# Side-chain swaps in an antibody Fv against a helix-turn-helix regulator

The target was a helix-turn-helix transcriptional regulator from Actinomycetes.

Target sequence: MKWNLRLVAAQRGIWRAIDLHRLLTERGMSVSTGKMSNLWSGTPNSLKLDELDIFCAVLDCRVDELLAPEPVTAARAGDSDAAGPELPRQEQ

Starting Fv, numbered sequentially along each chain: VH: DVQLVESGGGLVQPGGSRKLSCSASGFTISSSTMHWVRQAPEKGLEWVAYISRRFGLKYYADTVKGRFTISRDDPKNTLFLQMTSLRSEDTAMYYCVRLSYISPDDFTNFWGQGTTLTVSS VL: DIVMTQATSSVPVTPGESVSISCRSSKSFLDLLPPPFMYWFLQRPGQSPQLLIYRASDRASGVPDRFSGSGSGTAFTLTISRLEAEDVGVYYCMQESPETTTFGAGTKLELK

A model of the two together, with the target as the first chain:
């Protein structure tokens, strides 16, 4: 799952973490400076559904702008590795 | 039809004050990030300030910070630039500019015709 | 602050040729969070500027496909294929970032 917070914020003219932090706090999100830094610069391990509502309200965005699914790899326990580098997935 | 009409320019003495206006029509001004951009005579473009869509976050060029204030009046659909402590180097054509995403894949731009400010004794 | 440098101030051109205009940034866009946005504008004589390219390579609405933008990091290029007489004017690059928004000094295209 890709976390697109900085891009979505920049598209709304919000370029700095301190500005987004203030807007989120005004809409009822209780966020420490440390948690805000992780949300802005990193990828959170988890998000609460009510926090996602506040993000979407502040950023005037859909959830799918903030969270983009990443392709699930086919590699699992027991996979065989037949060769070196391979072109992007082959159908069939 | 989108229109942006700047007004309020003219001649001002150094140290003086002036408020520029930009009347918007054809869109709601708070739905877009709005900018002021200036161009001194025979010179290039210089970004001055913007105000973000919706919540109105304000950002300024270092050359004007502390002297200029960008604002908007949403009921009147009007953007402003309040200028104080004016200097001769502030002499320029001032453009009101819409430069904004309106959706992730939709981007809009429109420039007014500009209003001329002359700072001279 | 990020300085945008357009090293060439004037380029004499002939209709029908292909022309490239360069813009370099003082900081790599790949090293900044969020990455800056990159724009190209054209100002024809006596007119307000108009947007040609946003996000380095995306054409604005109504802009002919003979205009194309490319580049990343520190080096950006606007290419005009099959140049027309109406394409003369001053071309500006611009970046938008957390600290500030800055224009290049401009590159003038003028008929030979």
């Amino acid at each position: 799952m890709k976390w697109n917070l900085r891009l979505v914020a920049a598209q709304r003219g919000i370029w700095r973490a301190i500005d987004l932090h203030r807007l989120l706090t005004e809409r009822g999100m209780s966020v420490s400076t440390g948690k805000m830094s992780n949300l802005w610069s990193g990828t959170p391990n988890s998000l609460k559904l009510d926090e996602l509502d506040i993000f979407c309200a502040v950023l005037d965005c859909r959830v799918d702008e903030l969270l983009a699914p990443e392709p699930v790899t086919a590699a699992r326990a027991g996979d065989s590795d037949a060769a070196g580098p391979e072109l992007p997935r082959q159908e069939q | 039809d989108v229109q942006l009409v700047e007004s309020g320019g003219g001649l001002v003495q150094p140290g003086g004050s002036r408020k520029l206006s930009c009347s918007a029509s054809g869109f709601t001004i708070s739905s877009s990030t709005m900018h002021w951009v200036r161009q001194a005579p025979e010179k290039g473009l210089e970004w001055v300030a913007y105000i973000s869509r919706r919540f109105g976050l304000k950002y300024y060029a270092d050359t004007v910070k502390g002297r200029f204030t960008i604002s908007r009046d949403d009921p009147k659909n009007t953007l402003f630039l309040q200028m104080t402590s004016l200097r001769s180097e502030d002499t320029a054509m001032y453009y009101c500019v819409r430069l904004s995403y309106i959706s992730p894949d939709d981007f809009t731009n429109f420039w007014g015709q500009g209003t001329t400010l002359t700072v001279s004794s | 602050d990020i300085v945008m440098t357009q090293a060439t101030s004037s380029v004499p051109v002939t209709p029908g040729e292909s022309v490239s205009i360069s813009c370099r940034s003082s900081k790599s866009f790949l090293d900044l969070l969020p990455p800056p946005f990159m724009y190209w504008f054209l100002q024809r004589p006596g007119q307000s500027p108009q947007l040609l390219i946003y996000r380095a390579s995306d054409r604005a609405s109504g802009v002919p496909d003979r205009f194309s933008g490319s580049g990343s990091g520190t080096a950006f290029t606007l290419t005009i294929s099959r140049l027309e007489a109406e394409d003369v004017g001053v071309y500006y690059c611009m970046q938008e970032s957390p600290e500030t928004t800055t224009f290049g000094a401009g590159t003038k295209l003028e008929l030979k």

All structures and outcomes here were computed, and none was checked by experiment.

## Heavy CDR-H2 and CDR-H3

The first swap, heavy F55P in CDR-H2, left predicted binding on par with the starting design. The phenylalanine had rested against target L23 and V58. Proline kept only L23, which heavy L57 now also reached, while heavy R54 lost its contacts with target A57 and D60. These losses apparently cost little overall, and the starting sequence remained the working design.

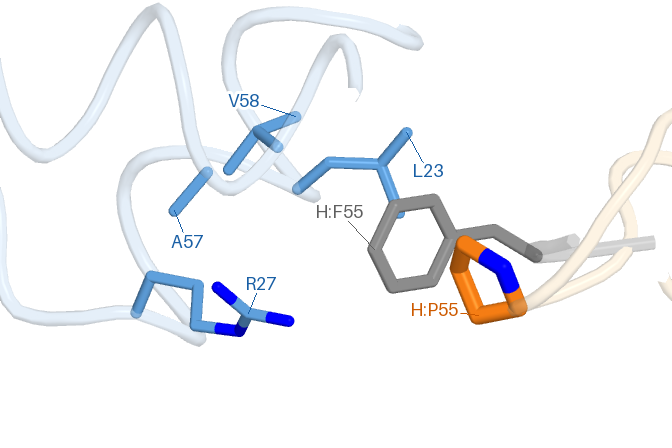
Heavy F55P, with the old side chain in gray, the new one in orange and target L23, R27, A57 and V58 in blue. In every panel, a dashed line is a polar contact in that particular model; the description keeps to bonds found in a majority of the models.

In the modelled complex, the CDR-H3 variant heavy Y101W/P104I bound more favorably and became the working design. Tryptophan lay against target Q11, as tyrosine had. Proline had met only target E65, whereas isoleucine reached N4 and L7 and hydrogen-bonded through its backbone to Q11 and E65. Replacing proline frees a backbone NH, which plausibly helped, though this pair alone could not assign the credit.

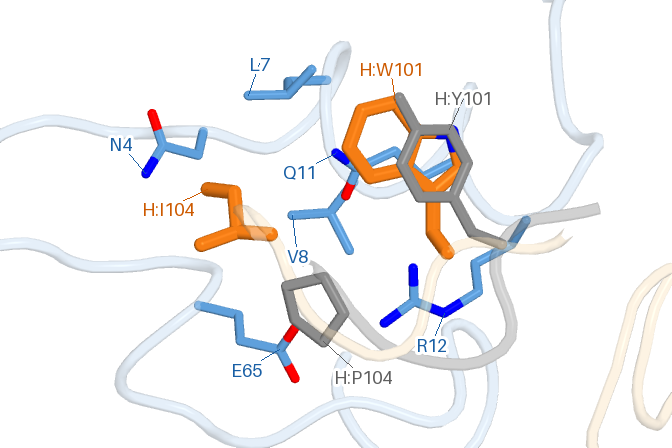
Heavy Y101W/P104I with target N4, L7, V8, Q11, R12 and E65.

Heavy F55H gave a likely better binder and was carried forward. In the working design, the phenylalanine had sat against target R27 and V58. Histidine lay against L23 and V58 and added a hydrogen bond to the V58 backbone. A ring with polar nitrogens may suit a spot where hydrophobic side chains adjoin accessible backbone.

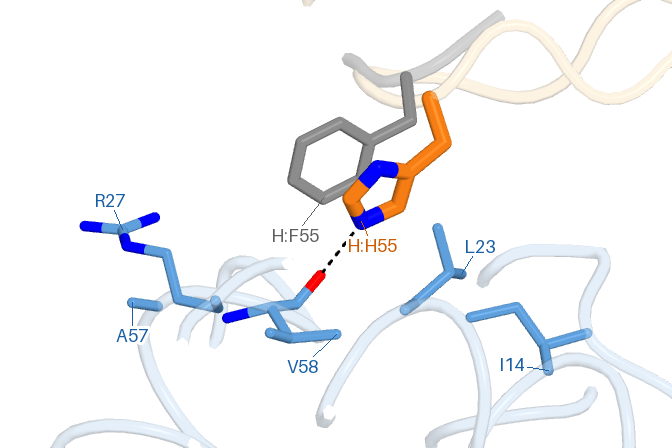
Heavy F55H with target I14, L23, R27, A57 and V58.

Heavy H55V was likely a wash, so histidine stayed. Valine only grazed target V58, giving up both the L23 contact and the hydrogen bond. The contacts did not explain the tie, which cautioned against attributing histidine's earlier gain to that bond alone.

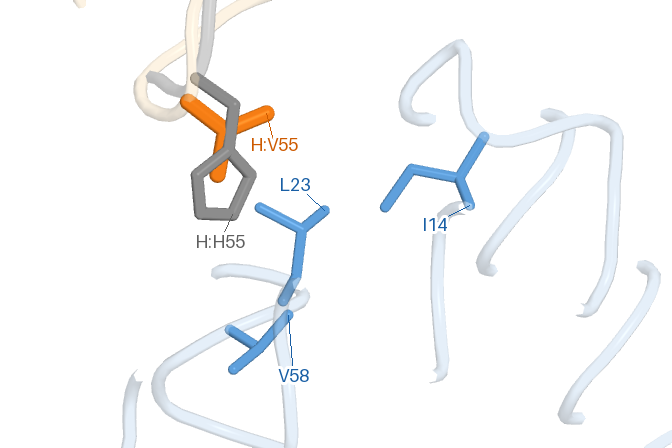
Heavy H55V with target I14, L23 and V58.

## Light and heavy loops along target R6 to R16

Light L32F in CDR-L1 was predicted to make the binder superior to the working design, and it was kept. Leucine had made no lasting contact with the target, but phenylalanine settled against target R6. An aromatic face is a good partner for arginine's flat, charged group, and this added contact probably accounted for the gain.

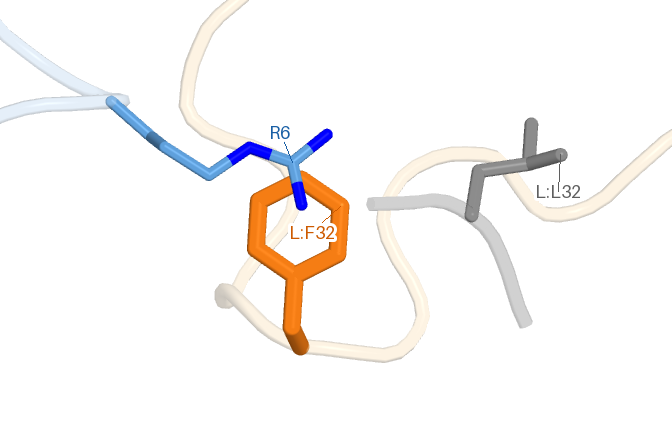
Light L32F beside target R6, with the old binder laid onto the new pose.

In simulation, heavy T33V/R53K bound far less favorably than the working design. In CDR-H1, valine pressed against target R12, where threonine had had no regular partner. In CDR-H2, lysine stayed near R12 and gained a backbone hydrogen bond with it, but lost arginine's salt bridge and hydrogen bond to target D60. That left like charges together without the offsetting acid, although either swap could have been responsible.

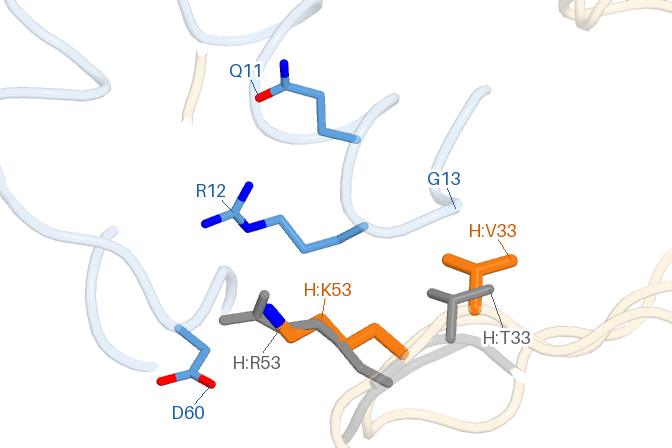
Heavy T33V/R53K with target Q11, R12, G13 and D60.

Light F37V in CDR-L1 yielded a likely poorer binder. The phenylalanine had covered a patch formed by target L7, A10 and Q11 on a helix and W15 in the following loop. Valine held none of these, presumably being too short, and a new contact between light L33 and target R6 did not compensate.

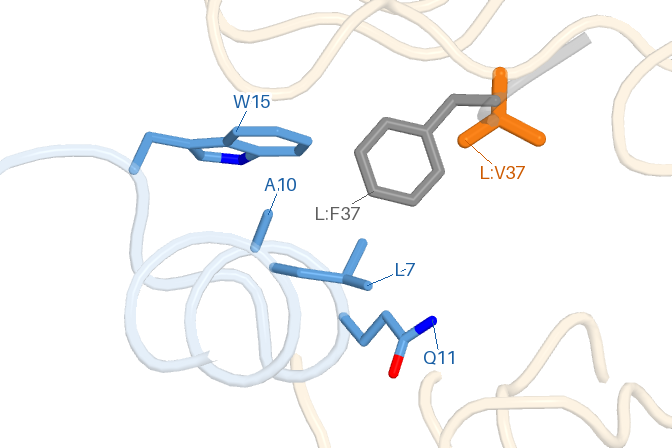
Light F37V with target L7, A10, Q11 and W15.

The variant heavy T33V/light E99D was likely a large setback. In CDR-L3, aspartate preserved the salt bridge that glutamate had made with target R16, while the heavy-chain valine again leaned on target R12. Suspicion fell on the valine, now shared by two poor variants, though a cost from shortening the acid could not be excluded.

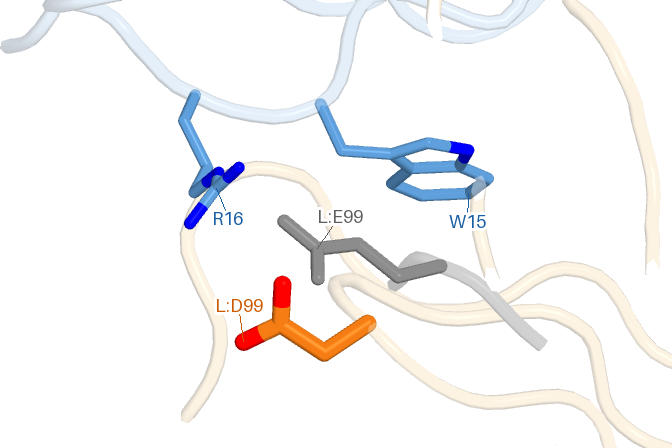
Light E99D with target W15 and R16.

Heavy I102P in CDR-H3 made the binder inferior in predicted binding. Isoleucine had not engaged the target consistently, and proline merely brushed target R12. Elsewhere, heavy Y59 came off target W15, and heavy Y50 replaced it as hydrogen-bond partner to the target G13 backbone. Proline may have acted indirectly, by restricting the shape of the loop.

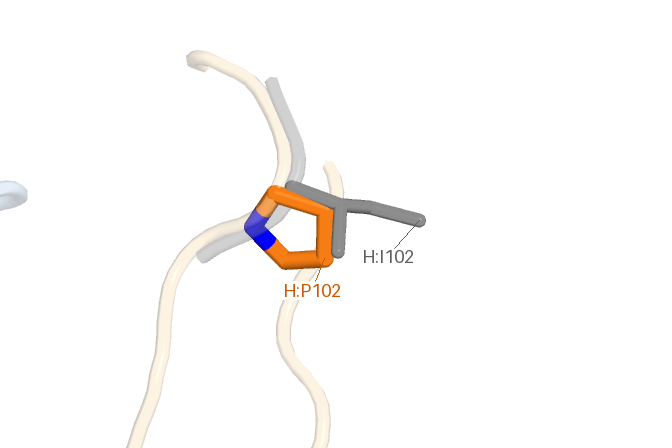
Heavy I102P, with no target residue close enough to be drawn.

## Around target D60 and the G13 to W15 loop

The heavy S31D/R54L variant was computed to bind less favorably than the working design. Position 31 in CDR-H1 had no stable target contact as either serine or aspartate. In CDR-H2, leucine still touched target D60 but could not replace arginine's salt bridge, and heavy R53 lost its hydrogen bond to the D60 backbone. Losing the charge pair seemed the likelier cause, but neither swap was tried alone.

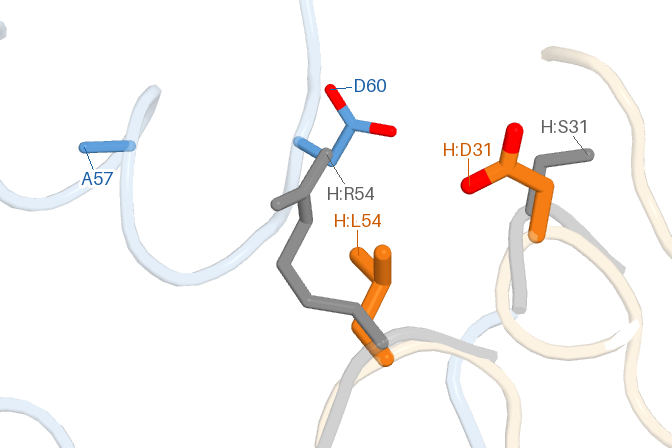
Heavy S31D/R54L with target A57 and D60.

With heavy Y59T/light P98A, the Fv was likely a poorer binder. The CDR-H2 tyrosine had lain over target G13 and W15 and hydrogen-bonded to the G13 backbone, and threonine did none of this. In CDR-L3, alanine retained proline's contact with target W15. The binding pose also moved, so the missing ring was only a tentative explanation.

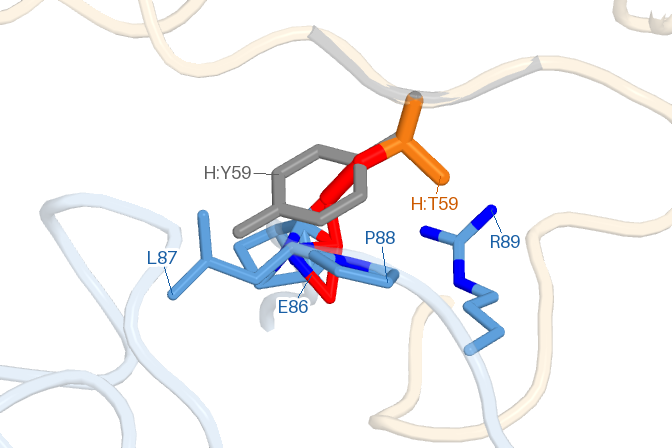
Heavy Y59T with target E86, L87, P88 and R89, the old binder laid onto the new pose.

Heavy T33V on its own was likely a large setback. Valine once more met target R12, and heavy Y59 lost its hydrogen bond to target G13, although other contacts formed with R12, G13 and D19. This swap could therefore have accounted for both earlier losses that included it. Valine is nearly threonine's shape with a methyl in place of the hydroxyl, so polarity probably mattered here in a way the contacts did not reveal.

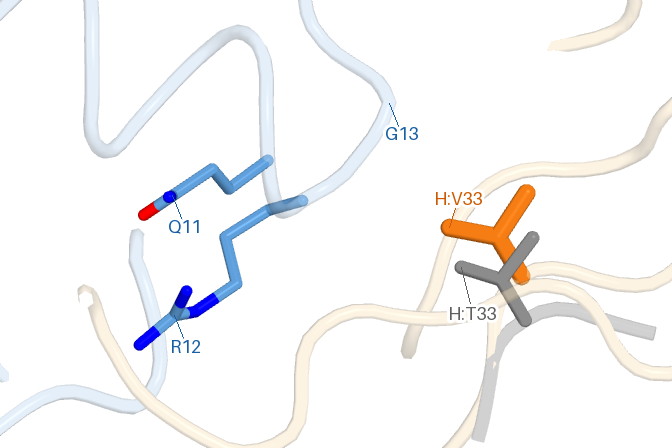
Heavy T33V with target Q11, R12 and G13.

Heavy S52D in CDR-H2 was predicted to leave the binder far inferior to the working design. Serine and aspartate both only skimmed target R12 and G13, so the contacts offered no explanation. An acid near an arginine might look attractive, but no salt bridge appeared, and partly burying an unpaired charge may have been costly.

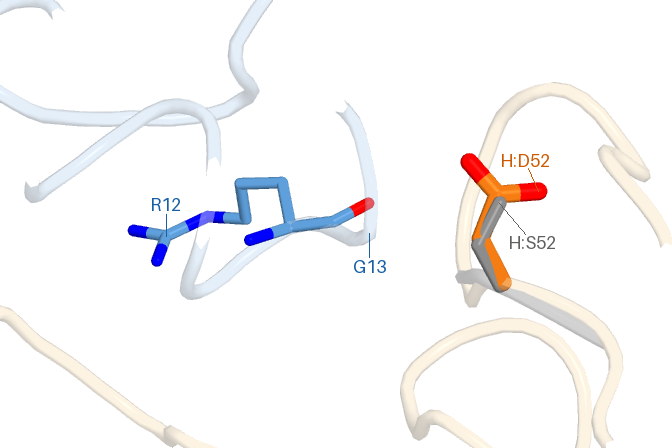
Heavy S52D with target R12 and G13.

In the modelled complex, heavy Y59R/light P36M bound less favorably. Arginine gave up tyrosine's hold on target G13 and scarcely reached W15. In CDR-L1, methionine made fuller contact with target L7 than proline had. Both replacements of heavy Y59 thus accompanied a loss, suggesting that its ring and hydroxyl suited this loop, though each came with a second swap.

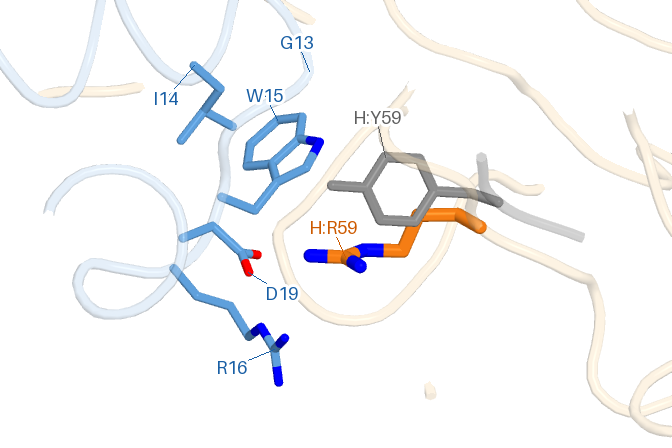
Heavy Y59R with target G13, I14, W15, R16 and D19.

## Heavy CDR-H3 and the site of target W15

The reversion heavy I104P produced a likely poorer binder. Proline still touched target E65, but the packing against N4 and L7 disappeared, along with the backbone hydrogen bonds to Q11 and E65. Because heavy W101 stayed in place, this isolated a contribution from isoleucine, probably through both its hydrophobic side chain and its free backbone NH.

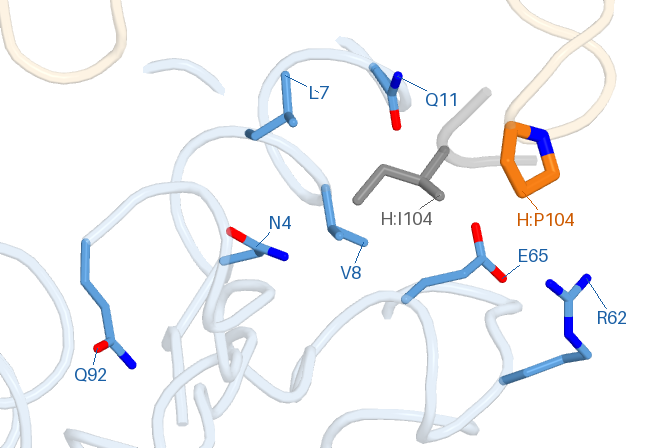
Heavy I104P with target N4, L7, V8, Q11, R62, E65 and Q92.

Heavy Y50R in CDR-H2 was likely a severe setback. Tyrosine had hydrogen-bonded to target W15, whereas arginine made only glancing contact, and heavy Y59 slipped off W15 as well. A flexible cation was presumably a poor substitute for a rigid ring beside this already arginine-rich stretch of the target.

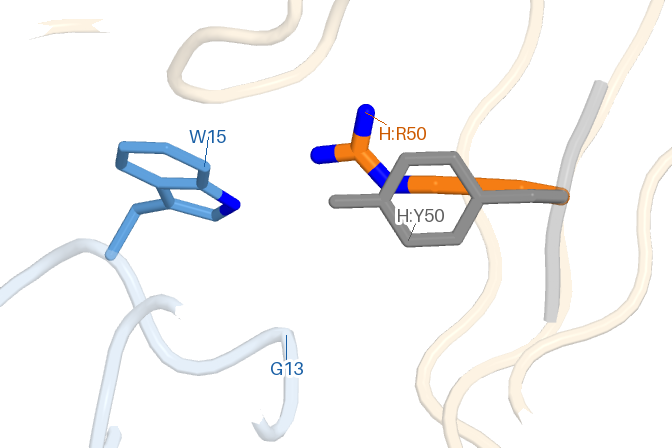
Heavy Y50R with target G13 and W15.

Heavy I102P/D105N made the binder far inferior in predicted binding. Neither CDR-H3 position held a persistent target contact before or after. As with I102P alone, heavy Y59 lost its hydrogen bond to target G13 and its contact with W15. The larger drop hinted that heavy D105 mattered too, perhaps for loop shape or overall charge, but the contacts could not say.

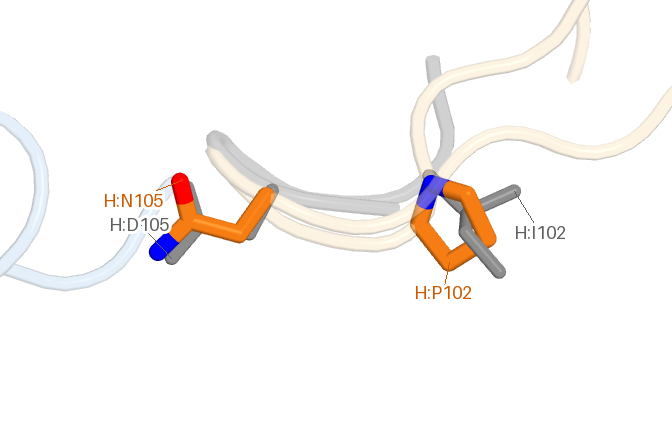
Heavy I102P/D105N, with the old binder laid onto the new pose and no target residue close enough to be drawn.

## The interface as a whole

The best design carried heavy F55H/Y101W/P104I and light L32F. It was predicted to bind far better than the starting Fv, with a confidently modelled interface.

Final sequence: VH: DVQLVESGGGLVQPGGSRKLSCSASGFTISSSTMHWVRQAPEKGLEWVAYISRRHGLKYYADTVKGRFTISRDDPKNTLFLQMTSLRSEDTAMYYCVRLSWISIDDFTNFWGQGTTLTVSS VL: DIVMTQATSSVPVTPGESVSISCRSSKSFLDFLPPPFMYWFLQRPGQSPQLLIYRASDRASGVPDRFSGSGSGTAFTLTISRLEAEDVGVYYCMQESPETTTFGAGTKLELK

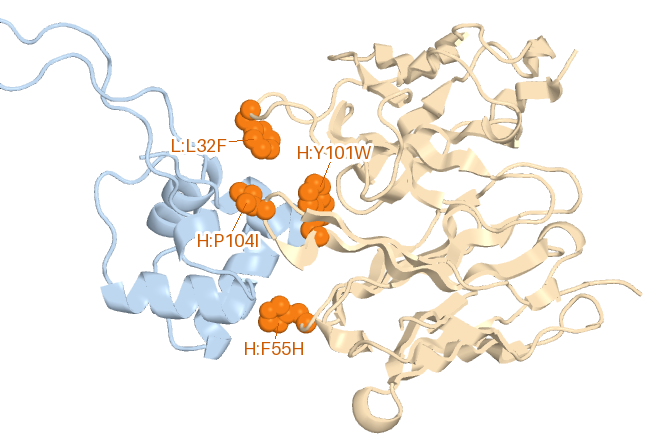
The whole final complex, with the target in pale blue, the binder in pale orange and the side chains that differ from the start as orange spheres.

Along the target's R6 to R16 stretch, the predictions favored aromatic and hydrophobic side chains: light F32 against R6, light F37 across L7, A10, Q11 and W15, and tyrosines at heavy 50 and probably 59 for the G13 to W15 loop. Heavy 104 did better as isoleucine, with a backbone available for hydrogen bonds. Heavy W101 rested on target Q11, but its own contribution was never isolated.

The favored design also paired charges, heavy R53 and R54 with target D60 and light E99 with target R16, although these positions were varied only in double swaps. Heavy 55 was more forgiving, with histidine ahead of phenylalanine and valine about equal to histidine.

The predictions disfavored shrinking light F37 to valine, putting arginine at heavy 50, and placing proline at heavy 102 or 104. They also favored keeping the small hydroxyl residues heavy T33 and S52: both made little or no target contact, yet valine at the first and aspartate at the second each carried a large predicted cost.